Edits to an antibody Fv against a Rhizobium I78 family peptidase inhibitor

The target is an I78 family peptidase inhibitor from Rhizobium, possibly a single domain of it: MQCRYCFDNAAKGPCNADAAQRLIGRPKPTDVEAMRITNSKTVRQIEPGQIVTHDFREDRVTIETDPASGRVVGARCG

The starting Fv, with VH and VL each numbered sequentially: VH: EVQLVESGGGLVQPGGSLRLSCAASGFTFSTYGGHWVRQAPGKGLEWVASIIPRSGKTYYADSVKGRFTISADTSKNTAYLQMNSLRAEDTAVYYCARGLSTLFDFVYFDYWGQGTLVTVSS VL: DIQMTQSPSSLSASVGDRVTITCRASQSIGYALAWYQQKPGKAPKLLIYSAFVLQSGVPSRFSGSRSGTDFTLTISSLQPEDFATYYCQQSYSSPLTFGQGTKVEIK

This is the structural model for those sequences.
Amino acid sequence: MQCRYCFDNAAKGPCNADAAQRLIGRPKPTDVEAMRITNSKTVRQIEPGQIVTHDFREDRVTIETDPASGRVVGARCG
Amino acid sequence: EVQLVESGGGLVQPGGSLRLSCAASGFTFSTYGGHWVRQAPGKGLEWVASIIPRSGKTYYADSVKGRFTISADTSKNTAYLQMNSLRAEDTAVYYCARGLSTLFDFVYFDYWGQGTLVTVSS
Amino acid sequence: DIQMTQSPSSLSASVGDRVTITCRASQSIGYALAWYQQKPGKAPKLLIYSAFVLQSGVPSRFSGSRSGTDFTLTISSLQPEDFATYYCQQSYSSPLTFGQGTKVEIK
């Protein structure tokens, strides 16, 4: 019983929390850049105060970017 | 323009109570968390309490837990620090501060009020 | 609790000097570190967040760096308005904790 679904065993997920931390202060990344950096399958890009779902997804990175500065002010797995 | 203005400081006897207020403009406490940081005369900075109004979660330093209560009135865009059972070591300038992020995972205080002095003395 | 040990506690320097201040975390905090400047009678001002990111409006002579749990604030060419007390703060976990402060004085 080695592998039931070997077709998606690449580097994606779970999101790397330390890598998400490193996004803070950088210019807003593209979704591809964010997924590569954090090992995430999906990205949620938000602005400060944007209402988001309270679900936790271990394969998602949530990125908060200040529109005035264009810089990431918050980033976390989930 | 983001601004925070503290009020309610003063002289109080040990065991007494005081309520500090922090009126905010240029942002809302319903979106951003509110924080209190204090500084005793000639000393360093000490985090006191935080509130995340969206979830209602509150956090306290061990030195004030059970004696201080942080709250917010979103209709007045004002945060409060109710201080009970005050001690001499609570003497400090109390600053209200805002966090850079609304996600609350990493708290960096990007805006501060001018501070209000609380003196606890016999 | 994460203790932040700041050094030196004070230093004397001249305008134009390169100044370095260090802050050590008692455990790994990644990049979750801020630097604040405080002048007498004033509130602290955020200089650097996430270990190396300059806050908007902060002069480029300020920089931050990290080596493991050791963090450094550098002022490349000290100016008259830079004489102040500097604090580091970890934002990795509650309780949030500050270093003891470093007072930068005129020589």

All structures and binding outcomes here are predicted by computation, and none has been measured.

Mutant 1. VH L100→N/VH S101→D is predicted to diminish binding relative to the starting Fv. In CDR-H3, L100 rests against target V73 and S101 hydrogen-bonds to target E64. The mutant has no reliable docked model. Asparagine may be a poor partner for valine, and aspartate would put a negative charge beside a glutamate. The starting Fv remains the current lead.

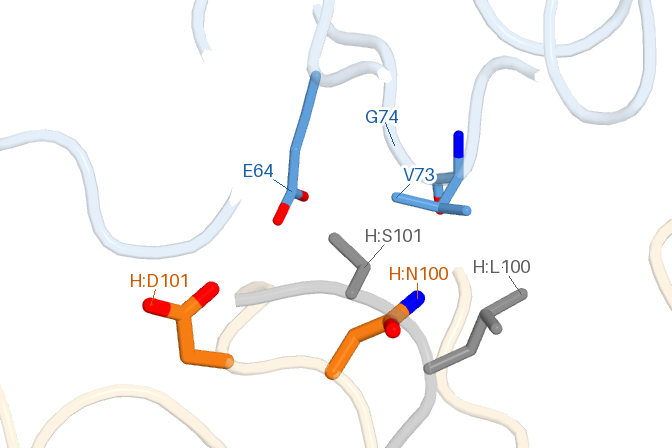
VH L100→N/VH S101→D overlaid on the earlier pose near target E64, V73 and G74, with old side chains gray, new ones orange and target residues blue. Throughout, dashed lines are the polar contacts of just the one model drawn; some don't hold up in repeat predictions, and the text doesn't count them.

Mutant 2. With VH Y32→G/VH F106→P, predicted affinity decreases. Y32 in CDR-H1 only grazes target P48, while F106 in CDR-H3 lies against target Q21 and I24. No convincing pose emerges. Both aromatic rings are gone, and the flexibility of glycine or the rigidity of proline could reshape the loops. Neither edit is kept.

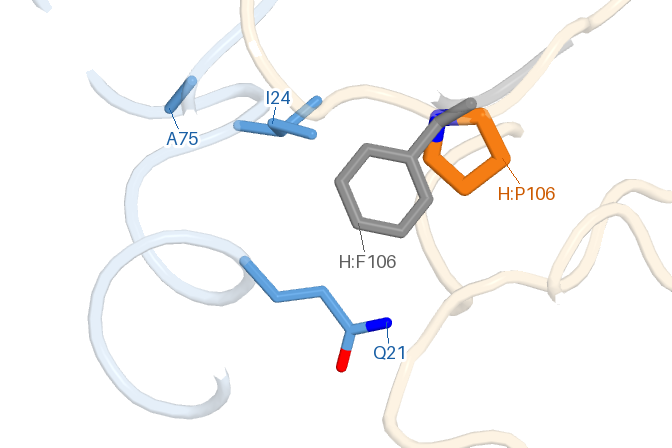
VH F106→P overlaid on the earlier pose, with target Q21, I24 and A75.

Mutant 3. For VH S101→N/VL Y31→S, the predicted effect is negative. Y31 in CDR-L1 packs against R22 on the target's helix and hydrogen-bonds through its own backbone to target Q21. Serine could keep that bond but offers little packing surface, and asparagine may be too long to reproduce the VH S101 bond to target E64. The mutant cannot be placed with confidence and is dropped.

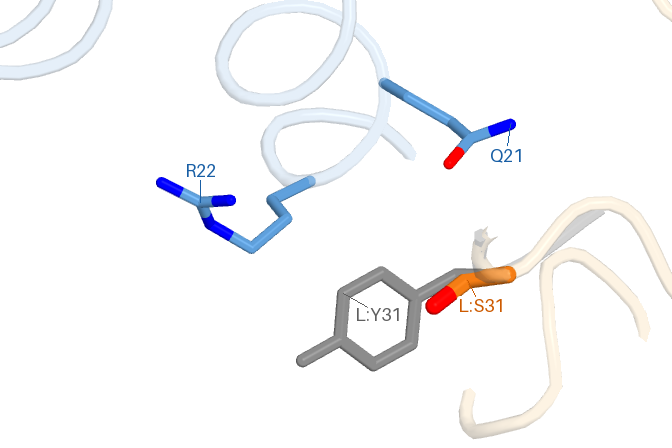
VL Y31→S overlaid on the earlier pose, with target Q21 and R22.

Mutant 4. VL I29→T/VL S50→Y lowers predicted affinity. I29 bonds to target Q21 through its backbone, so its side chain may mainly support CDR-L1. S50 in CDR-L2 sits against target I24, where a tyrosine ring might not fit. With no dependable pose, these explanations stay tentative, and the current lead stands.

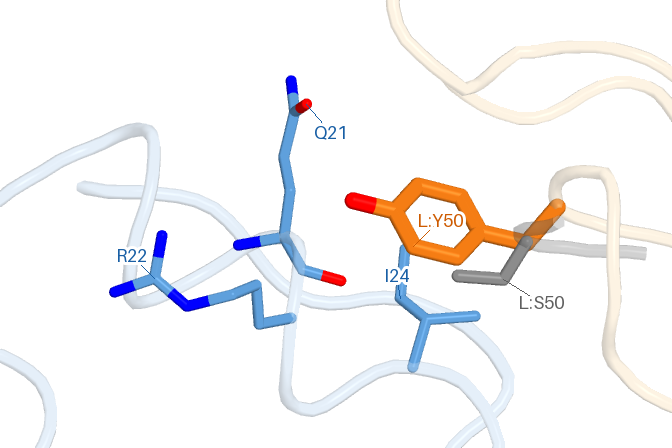
VL S50→Y with target Q21, R22 and I24.

Mutant 5. The predicted effect of VH L103→F/VL F52→Y is negative. L103 in CDR-H3 lies across the target's strands, touching T62, E64, G74, A75 and R76. F52 in CDR-L2 has no lasting contact. The mutant yields no trustworthy pose, so the contacts cannot show whether the larger ring or the added hydroxyl is responsible. The pair is set aside.

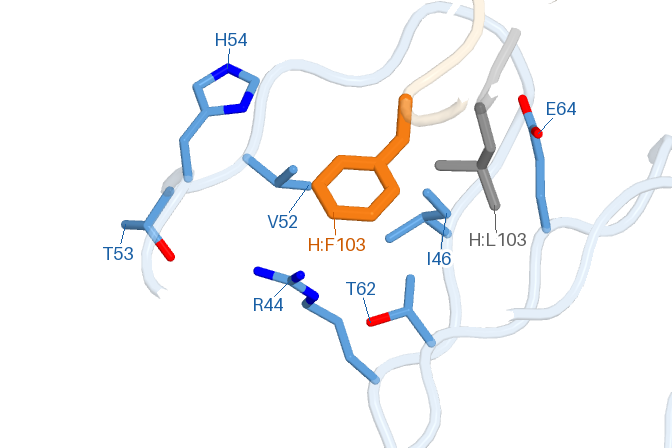
VH L103→F with target R44, I46, V52, T53, H54, T62 and E64.

Mutant 6. VH F106→Q/VL A32→L is predicted to boost binding greatly. Position 106 leaves target Q21 and I24, and the glutamine instead packs on target G74 and hydrogen-bonds to the backbone of target A75. In CDR-L1, leucine settles against target Q21, which alanine hardly reached. VL Y31 also gains contact with target D18, and VL F52 with target R22.

The edits may be complementary, with an amide satisfying exposed strand backbone while leucine covers the helix residue that phenylalanine leaves. Their separate contributions are unknown. This mutant becomes the current lead.

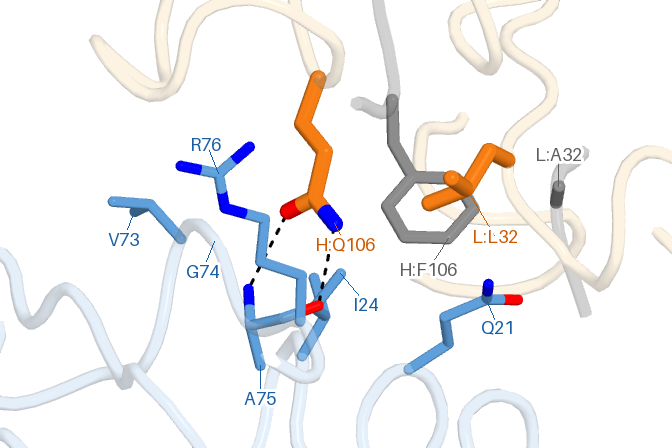
VH F106→Q/VL A32→L with target Q21, I24, V73, G74, A75 and R76.

Mutant 7. Predicted affinity decreases sharply with VH Y32→L/VH L100→F. In the current lead, Y32 packs on target P48 and L100 on target V73. The mutant has no credible pose. Aromatic rings stack well on proline, which leucine may not match, and phenylalanine may crowd the valine. Both edits are discarded.

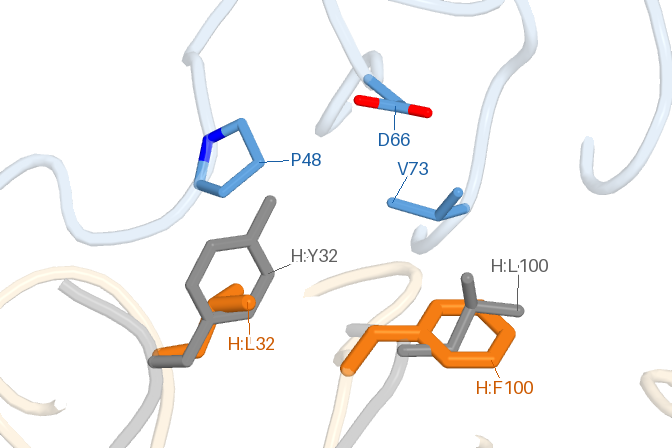
VH Y32→L/VH L100→F overlaid on the earlier pose, with target P48, D66 and V73.

Mutant 8. VH L103→E/VH F104→W has a strongly negative predicted effect. L103 packs against target E64, G74 and R76, while F104 makes no persistent contact. Although glutamate could in principle pair with the arginine, it would also bring a charge into a packed site next to target E64. Tryptophan might separately disturb the loop. No reliable pose is found, and the current lead is retained.

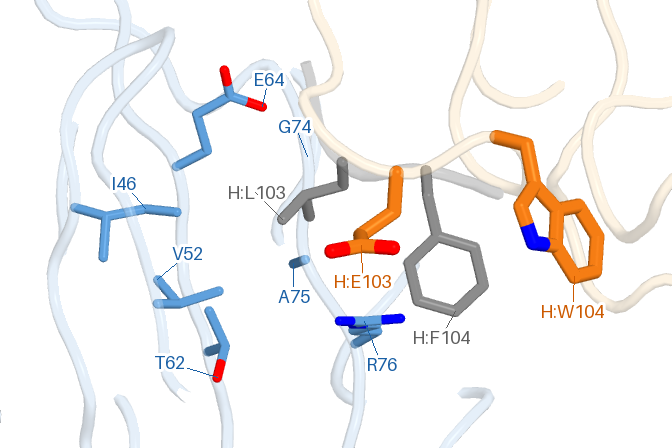
VH L103→E/VH F104→W overlaid on the earlier pose, with target I46, V52, T62, E64, G74, A75 and R76.

Mutant 9. VH F104→D/VL Y31→A is predicted to diminish binding substantially. Y31 now spans target D18, Q21 and R22, a stretch of helix that alanine is too small to cover. F104 has no stable target contact, but its ring might support CDR-H3 from within. The mutant lacks a convincing pose and is not carried forward.

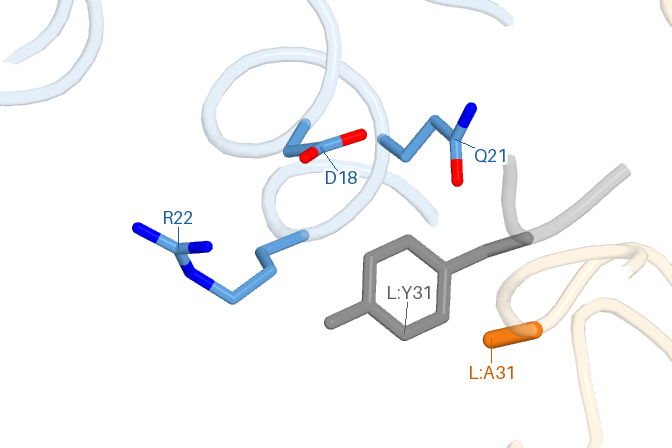
VL Y31→A with target D18, Q21 and R22.

Mutant 10. With VH L103→F/VL S50→T, predicted affinity increases. Phenylalanine keeps leucine's contacts with target E64, G74 and R76 and extends to I46 and A75. Threonine stays against target I24. Nearby, VH R54 gains a salt bridge with target E64, and VH T102 packs on E64 but loses its hydrogen bond to the backbone of target G49.

The broader ring plausibly covers the strands better. Yet the same VH edit was part of mutant 5, so its value may depend on the partner edit or on the changes from mutant 6. Both edits enter the current lead.

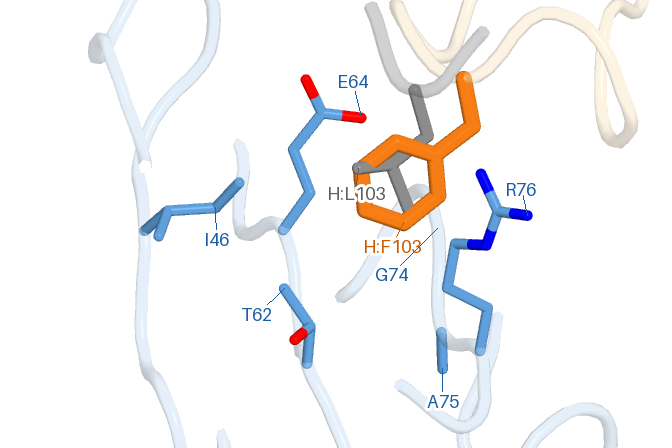
VH L103→F with target I46, T62, E64, G74, A75 and R76.

Mutant 11. For VH R54→K/VH F103→Q, the predicted effect is strongly negative. R54 in CDR-H2 bonds to the backbone of target Q50 and pairs with target E64. Lysine preserves the charge but not arginine's branched hydrogen-bonding group, and glutamine replaces the broad nonpolar face of F103 with a flexible polar chain. Either could explain the absence of a dependable pose. The current lead is unchanged.

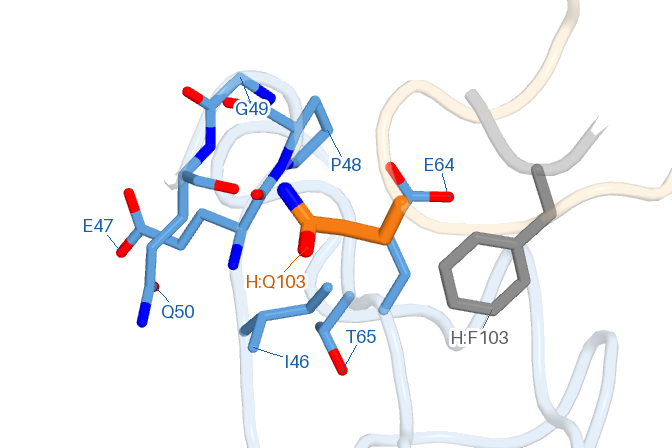
VH R54→K/VH F103→Q overlaid on the earlier pose, with target I46, E47, P48, G49, Q50, E64 and T65.

Mutant 12. VH S55→G/VH G99→A is predicted to boost binding. Neither position holds a steady target contact before or after, so the contacts do not explain the gain. Glycine might ease a turn in CDR-H2, or alanine might stiffen the base of CDR-H3. The mutant takes over as the current lead.

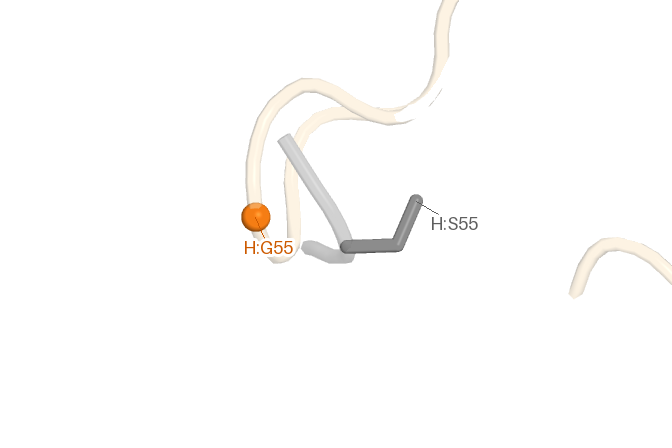
VH S55→G, with no target residue near enough to be drawn.

Mutant 13. VH R54→K/VL I29→L leaves predicted affinity essentially unchanged. In the current lead, R54 now only brushes target I46, Q50, V52, H54 and E64, and lysine similarly skims target I51 and H54. Both isoleucine and leucine at VL 29 make only slight contact with target Q21. Tolerance of lysine here points toward VH F103→Q as the trouble in mutant 11, although the backgrounds differ. Neither edit is adopted.

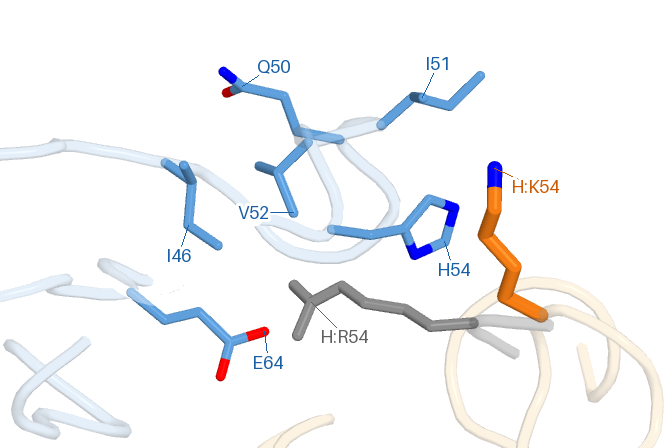
VH R54→K with target I46, Q50, I51, V52, H54 and E64.

Mutant 14. The predicted effect of VH F103→W/VH D105→T is about neutral. Tryptophan keeps target I46, A75 and R76 and adds T62, but gives up E64 and G74. Threonine loses the aspartate's salt bridge with target R76, instead packing on target Y5 and bonding through its backbone to target N9.

VH P53 and R54 pick up contacts around target G49 and I51, while VH T31 loses target G49 and VH T102 stops packing on target E64. The gains and losses appear to cancel, and the current lead stays.

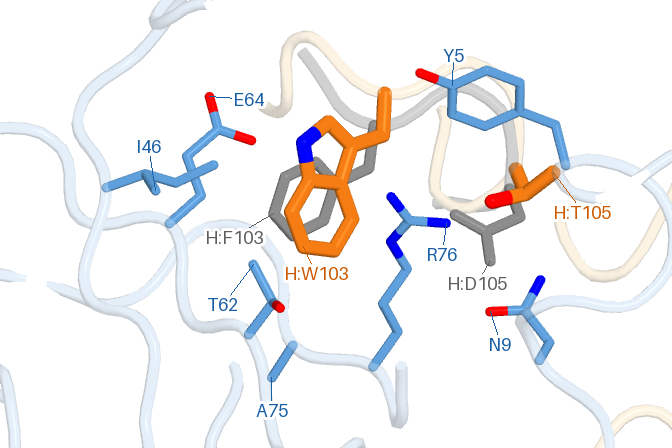
VH F103→W/VH D105→T with the old binder overlaid on the new pose, showing target Y5, N9, I46, T62, E64, A75 and R76.

Mutant 15. Predicted affinity falls steeply with VH D105→S/VL Y31→V, and no reliable pose remains. Serine cannot form the salt bridge with target R76, and valine lacks tyrosine's reach across target D18, Q21 and R22. Since mutant 14 gives up that salt bridge at no net cost, the tyrosine is the likelier loss. The pair is rejected.

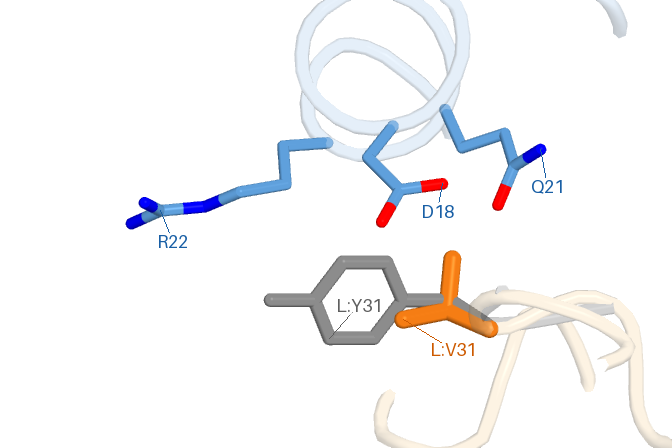
VL Y31→V overlaid on the earlier pose, with target D18, Q21 and R22.

Mutant 16. VH L100→I/VH F103→L is predicted to diminish binding. Isoleucine still packs on target V73, but leucine at 103 retains only target E64, G74 and A75, losing I46 and R76. VH T31 and Y32 also lose their packing on the target's P48–G49 loop. VH T102 regains its bond to the backbone of target G49 and VL V53 reaches target I24, apparently without compensating. The result fits a preference for an aromatic at 103, though isoleucine may contribute. The current lead holds.

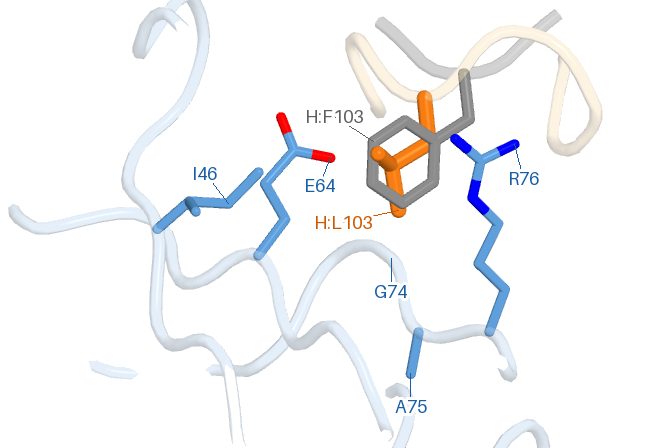
VH F103→L with the old binder overlaid on the new pose, showing target I46, E64, G74, A75 and R76.

Mutant 17. VL Y31→V/VL L32→F has a strongly negative predicted effect. Both residues lie on the target's helix, Y31 across D18, Q21 and R22, and L32 against Q21. The mutant has no convincing pose, suggesting that a ring at 32 cannot stand in for the one removed from 31, and may itself crowd the site. Neither edit is kept.

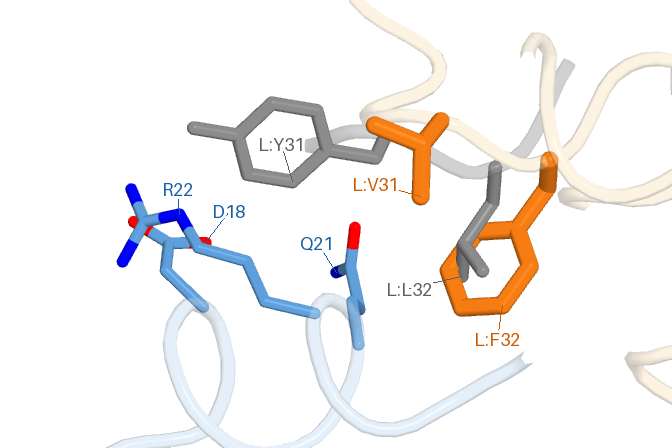
VL Y31→V/VL L32→F with target D18, Q21 and R22.

The best design overall is mutant 12, carrying VH S55→G/VH G99→A/VH L103→F/VH F106→Q/VL A32→L/VL S50→T. Its predicted affinity is far higher than that of the starting Fv, and its modelled interface is of moderate confidence.

Its sequence is: VH: EVQLVESGGGLVQPGGSLRLSCAASGFTFSTYGGHWVRQAPGKGLEWVASIIPRGGKTYYADSVKGRFTISADTSKNTAYLQMNSLRAEDTAVYYCARALSTFFDQVYFDYWGQGTLVTVSS VL: DIQMTQSPSSLSASVGDRVTITCRASQSIGYLLAWYQQKPGKAPKLLIYTAFVLQSGVPSRFSGSRSGTDFTLTISSLQPEDFATYYCQQSYSSPLTFGQGTKVEIK

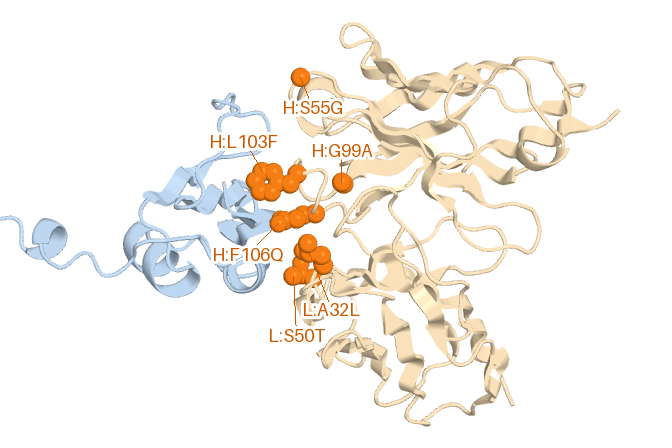
The final complex, with the target pale blue, the binder pale orange and side chains that differ from the start as orange spheres.

The predictions favor a binder that covers the target's strands with CDR-H3 and its helix with CDR-L1, though paired edits leave each position's preference an inference. On the strands, they favor an aromatic at VH 103 over target I46, E64, G74, A75 and R76, leucine at VH 100 against target V73, and glutamine at VH 106 bonding to the backbone of target A75. The small hydroxyl side chains of VH S101 and T102 supply hydrogen bonds to target E64. VH D105 pairs with target R76, but appears replaceable in at least one combination. VH T31 and Y32 cover the target's P48–G49 loop.

On the helix side, the predictions favor tyrosine at VL 31 across target D18, Q21 and R22, leucine at VL 32 against target Q21, and a compact residue such as threonine at VL 50 beside target I24. They disfavor shrinking VL Y31, since every mutant that does so loses predicted affinity. They also argue against polar or charged side chains at VH 103, added negative charge near target E64, bulky rings at VH 100 or VL 50, and removing the ring from VH 32.